The target is a putative ABC transport system ATP-binding protein from Eubacteriales.

Target sequence: MKAKDIAKLRRKDFGFVFQQSSLVSNLSLFENVAVSGYLCKGKSVKEVNKRTDELLKAVGVYEVKKHLPTQVSGGQQQRASIARALITSPSILFADEPTGALNSKSGQEVLDLLTVENRKGQSILMVTHDIKAAVRANRIIYIEDGRIVGELSLSPYEETERKSRKTQILSWLSKKGW

Starting minibinder: MKWLTPGGFLVVFAVEDFDNDWFRSIVAKLKEELEELLELASDVDDDDGKKFLDSMISWIERIISLLEEFVDERDDD

All structures and changes in binding described here are predictions, not measurements.

The first mutant combines P6V, V12I and E69S. The binder's loop Pro6 grazes target Asp145, strand Val12 lightly contacts target Leu125 and Arg139, and second-helix Glu69 rests on target Ile148. Predicted affinity is essentially unchanged. Ile12 forms backbone hydrogen bonds with target Asn138 and Arg139, while Val6 and Ser69 lack stable contacts, so gains and losses may cancel.

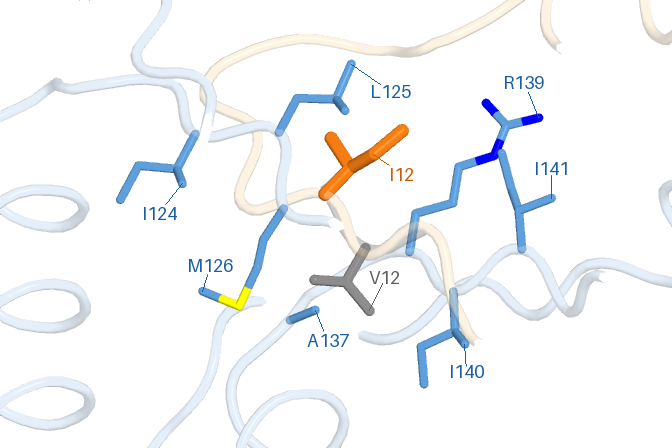
V12I near target Ile124, Leu125 and Arg139, with the old side chain gray, the new one orange and target residues blue. Only one of the repeated predictions is pictured each time, with dashes for its possible hydrogen bonds; the text follows the consensus of the predictions, so the two can differ.

Next come V15I, at a loop residue brushing target Asn118 and Ser123, and F70M, at a second-helix residue lying against target Ile141, Ile148 and Glu151. Computed binding holds level. Ile15 meets target Asn118 and Gly121, and Met70 keeps both isoleucine contacts, suggesting that these do not require a ring.

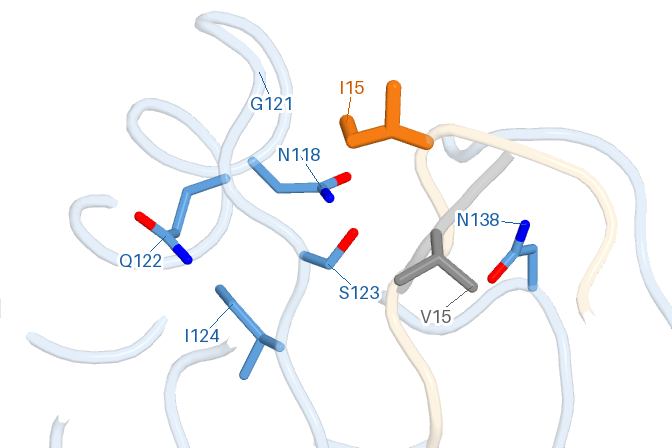
V15I beside target Asn118, Gly121 and Ser123.

L37F enlarges a first-helix residue that touches target Leu9. Predicted affinity hardly moves. Phe37 finds no lasting partner, so the original contact probably contributes little.

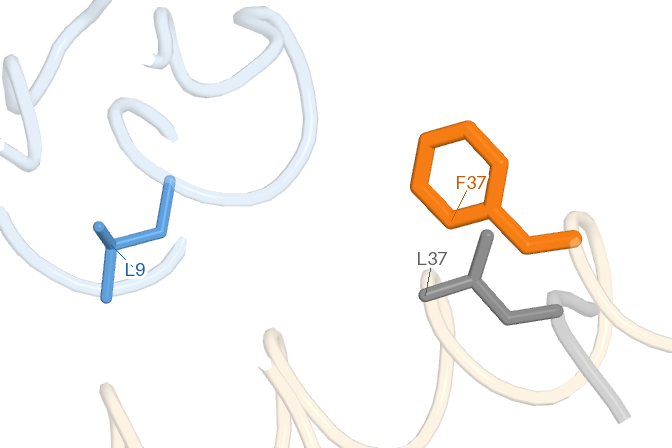
L37F and target Leu9.

L53A trims a second-helix side chain resting on target Met1 and Leu9. The mutant matches the starting design in silico. Ala53 loses both contacts, again suggesting that this part of the target is peripheral.

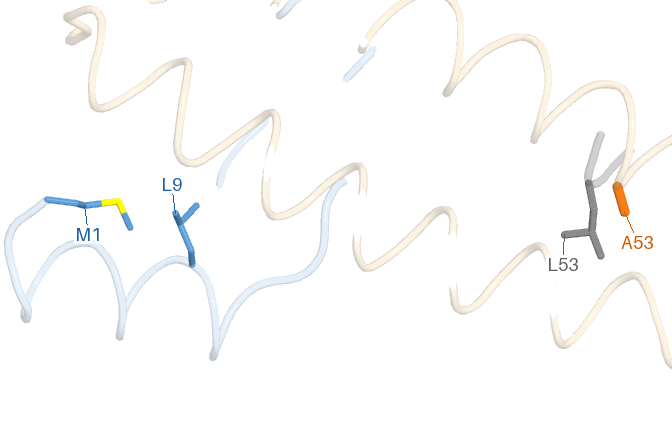
L53A with target Met1 and Leu9.

In the second helix, L66E replaces a leucine that sits against target Ile143 and Ile148. Predicted affinity falls. The complex cannot be modelled reliably, but a likely cause is the cost of stripping water from a carboxylate beside hydrophobic side chains.

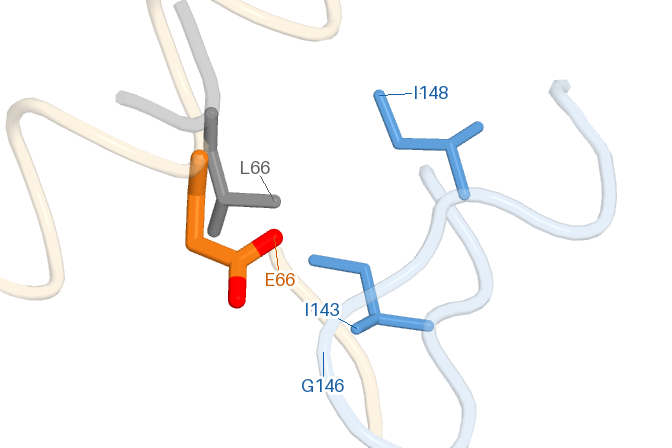
L66E near target Ile143 and Ile148.

F9Y, E33K and F70I are made together. The binder's strand Phe9 contacts target Thr128 and His129, first-helix Glu33 skims target Leu9 and Phe14, and Phe70 covers target Ile141, Ile148 and Glu151. Computed binding stays about the same. Tyr9 retains the histidine, Ile70 retains the isoleucines, and Lys33 has no consistent contact. The remaining packing apparently suffices.

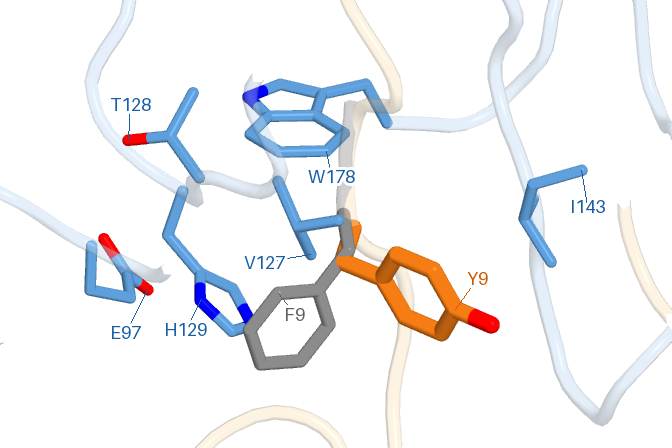
F9Y beside target Thr128 and His129.

P6N alters the loop proline near target Asp145, while L66F replaces the leucine on target Ile143 and Ile148. Predicted affinity is comparable to the start. Asn6 only grazes target Glu144 and Asp145, and Phe66 extends its packing to target Ile141. Given the glutamate result, position 66 seems to depend more on hydrophobicity than on exact shape.

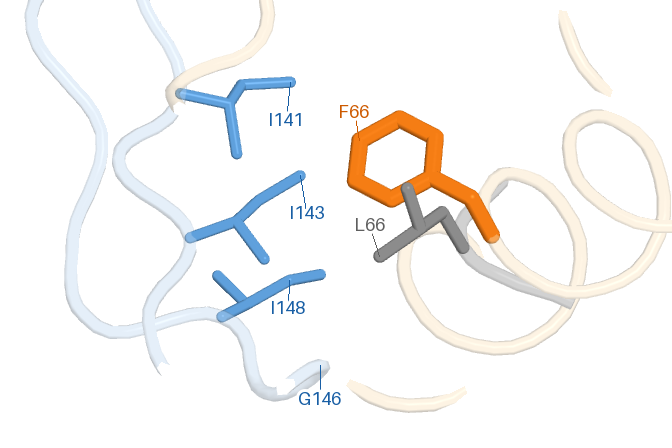
L66F among target Ile141, Ile143 and Ile148.

K2M changes a loop residue without a regular partner, and L30M changes a first-helix residue against target Phe14 and Phe94. Computed binding is little changed. Met2 remains unengaged and Met30 reaches both rings, plausibly serving as an equivalent hydrophobic filler.

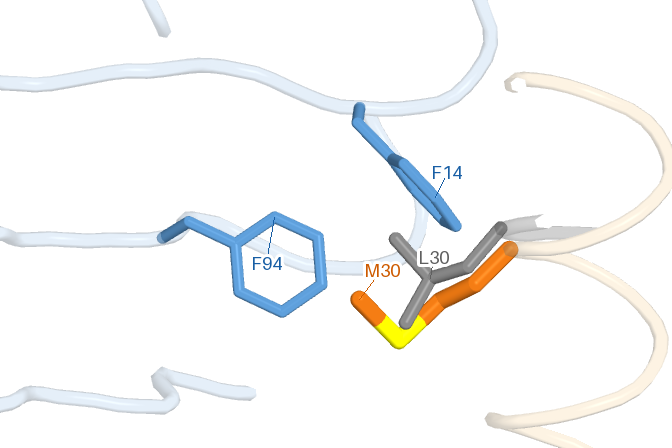
L30M with target Phe14 and Phe94.

W3L and F52D remove two binder aromatics: loop Trp3, on target Val127, and second-helix Phe52, on target Met1. The mutant performs much like the start in silico. Leu3 still contacts the valine, whereas Asp52 disengages, so neither ring appears essential.

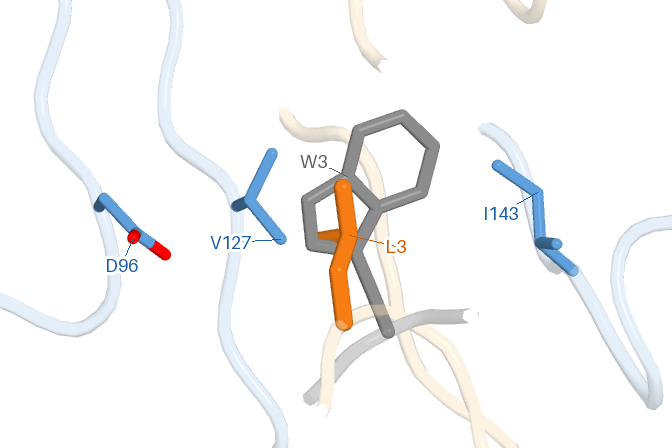
W3L near target Asp96, Val127 and Ile143.

M1F is paired with V11E. The binder's Met1 brushes target Asp96, and its strand Val11 lightly touches target Leu125, Met126, Arg139 and Ile140. Computed binding goes down, and no dependable bound structure emerges. Placing a charge in the largely nonpolar surroundings of position 11 could explain this, although the edits are not separated.

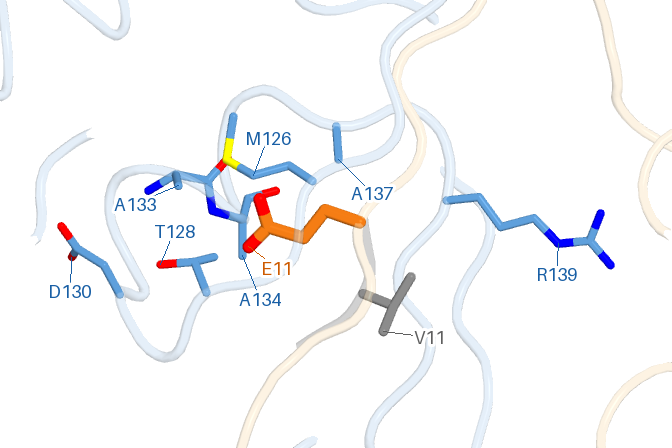
V11E near target Met126, Ala134 and Ala137.

F70Y, still on the starting background, adds a hydroxyl to the ring against target Ile141, Ile148 and Glu151. Predicted affinity rises, making this the best design so far, and the edit is carried forward. Tyr70 preserves the packing and hydrogen-bonds to target Arg139 and Glu151. These bonds probably explain the gain, since phenylalanine, methionine and isoleucine lack the hydroxyl.

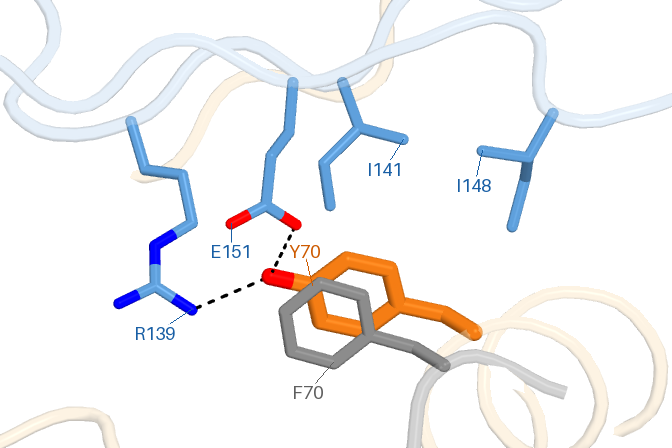
F70Y with target Arg139, Ile141, Ile148 and Glu151.

S55R lengthens a second-helix residue that has no persistent target contact. Predicted affinity stays near that of the F70Y design. Arg55 reaches target Phe18, but binder Glu33 and Glu36 lose their packing and salt bridge, respectively, with target Arg11, possibly offsetting any benefit.

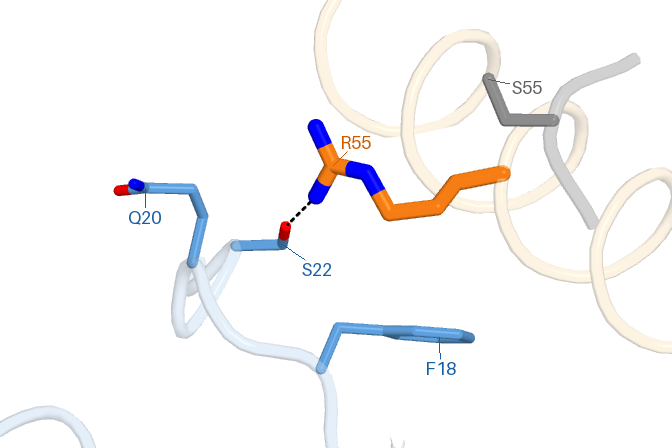
S55R near target Phe18, Gln20 and Ser22.

E16N removes a charge from a loop position with no settled partner. Computed binding is effectively unaltered. Asn16 merely grazes target Ser123. Binder Trp22 gains packing with target Ile92 while contacts to target Ile140 and Arg11 disappear, perhaps an even exchange.

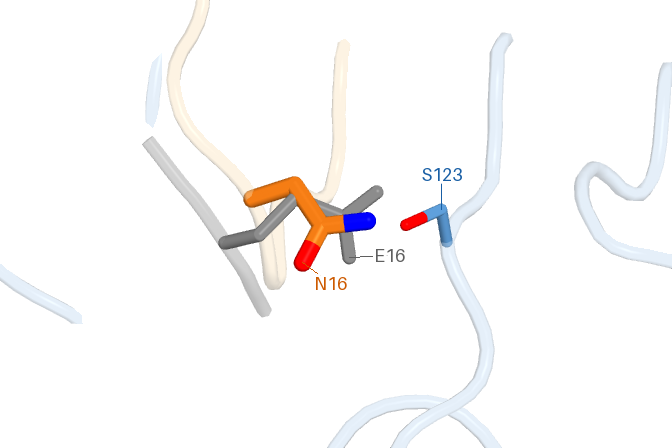
E16N and target Ser123.

V12L comes with R74N. In the best design so far, Val12 makes backbone bonds to target Asn138 and Arg139, and second-helix Arg74 forms a salt bridge with target Glu151 close to the like-charged Arg139. Predicted affinity remains similar. Leu12 keeps the backbone bonds and adds packing against target Leu125 and Arg139. Asn74 gives up both an attraction and a repulsion, which may balance.

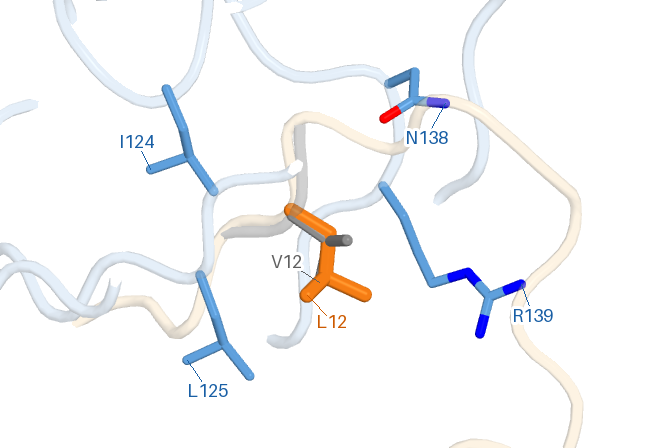
V12L beside target Leu125, Asn138 and Arg139.

Another mutant combines G8K, L10R and S55R. In the binder's strand, Gly8 pairs with the backbone of target Ile143, while Leu10 pairs with target Ile141 and lies against it and Leu125. Ser55 has no stable partner. This mutant underperforms in silico. Lys8 loses its backbone bond, Arg10 bonds to target Ile143 instead of Ile141, and Arg55 touches target Phe18. Binder Phe9 also loses its pairing with target Thr128. The strand appears to slip out of register, perhaps because long, charged side chains fit poorly there, though neither strand edit is tested alone.

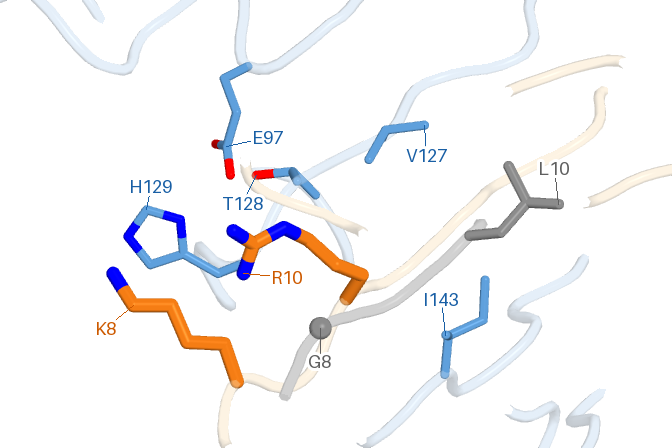
L10R and G8K near target Val127, Thr128 and Ile143, with the old binder overlaid on the new pose.

E16N returns alongside W59F. Glu16 is unengaged, whereas second-helix Trp59 lies against target Phe16, Phe94 and Asp96 and hydrogen-bonds to the aspartate. Computed binding goes up, and both edits join F70Y. Phe59 loses the hydrogen bond but keeps the packing and adds target Phe18, while Asn16 makes no lasting contact. Because E16N alone is neutral on this background, W59F is the likelier cause, its smaller ring perhaps fitting the aromatic cluster better.

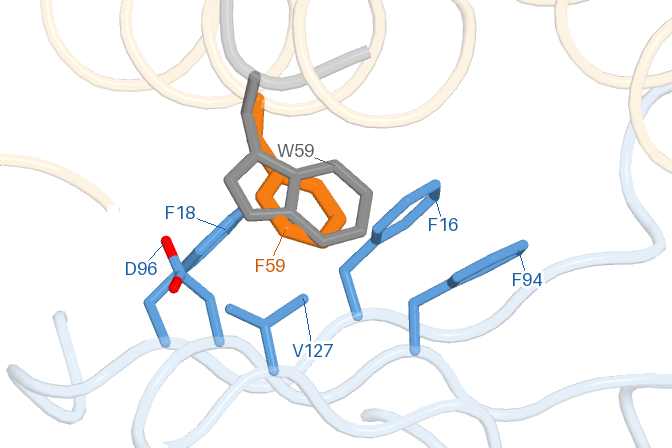
W59F among target Phe16, Phe18, Phe94 and Asp96.

V15I is now coupled with R74E. Val15 contacts target Gly121 and Gln122 and makes a backbone hydrogen bond to target Ser123, and Arg74 pairs with target Glu151 near Arg139. Predicted affinity is lower than for the best design so far. Ile15 only brushes target Asn118 and Ser123, and Glu74 faces the like-charged Glu151. Repulsion is a plausible cause, since an earlier mutant tolerates Asn74, but the weakened loop contacts may also contribute.

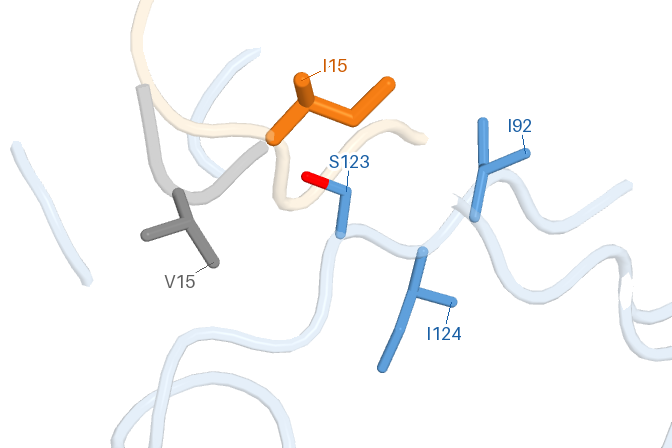
V15I near target Ile92, Ser123 and Ile124, with the old binder overlaid on the new pose.

V11L, S55R and E69Q are applied together. Val11 pairs with the backbone of target Met126 and sits among target Met126, Thr128, Ala134, Ala137 and Ile140. Ser55 lacks a partner, and Glu69 rests on target Ile148 with a salt bridge to target Arg147. The mutant outperforms the best design so far in silico, and all three edits are kept. Leu11 additionally reaches target Ala133, and Arg55 skims target Phe18, Gln20 and Ser22. Gln69 trades the salt bridge for hydrogen bonds to the backbone of target Gly146 and Ile148, while binder Lys29 loses its salt bridge with target Asp13. Fuller packing and the new bonds may both help, but no single edit can be credited.

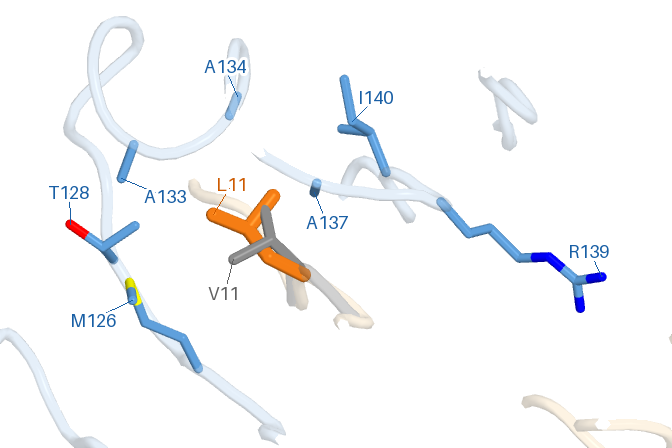
V11L among target Met126, Ala133, Ala134, Ala137 and Ile140.

The best design overall carries V11L, E16N, S55R, W59F, E69Q and F70Y. Its predicted affinity is far higher than the starting design's, and its interface is modelled with confidence.

Final sequence: MKWLTPGGFLLVFAVNDFDNDWFRSIVAKLKEELEELLELASDVDDDDGKKFLDRMISFIERIISLLEQYVDERDDD

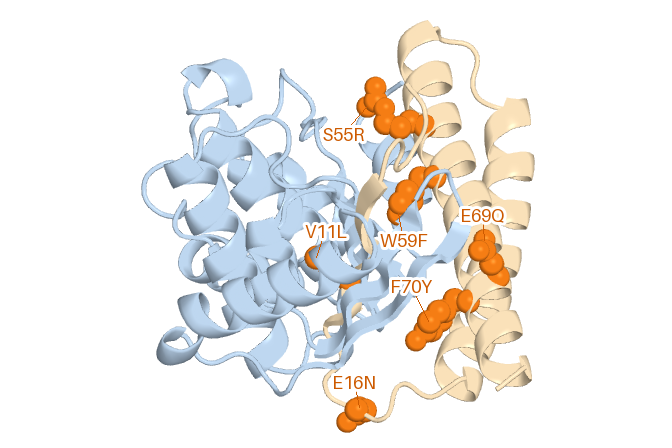
The final complex, with the target pale blue, the binder pale orange and side chains that differ from the start as orange spheres.

The predictions favor a binder whose strand, at positions 8 to 13, pairs with target backbone on both sides, along Ile124 to Thr128 and Asn138 to Ile143. The preferred strand keeps Gly8 and has hydrophobic side chains at 10, 11 and 12. On the helices, binder Leu30, Met56, Phe59, Ile60 and Ile63 cover target Phe14, Phe16, Phe18 and Phe94, with phenylalanine apparently preferable to tryptophan at 59. The patch around target Ile141, Ile143 and Ile148 suits a hydrophobic residue at 66 and a tyrosine at 70 that also bonds to the charged rim. Glutamine at 69 can engage the neighboring target backbone.

Binder positions 37, 52 and 53 appear to contribute little. The predictions disfavor an acid at 66 and, less certainly because the edits come in combinations, charged side chains at 8, 10 and 11 or an acid at 74 beside target Glu151.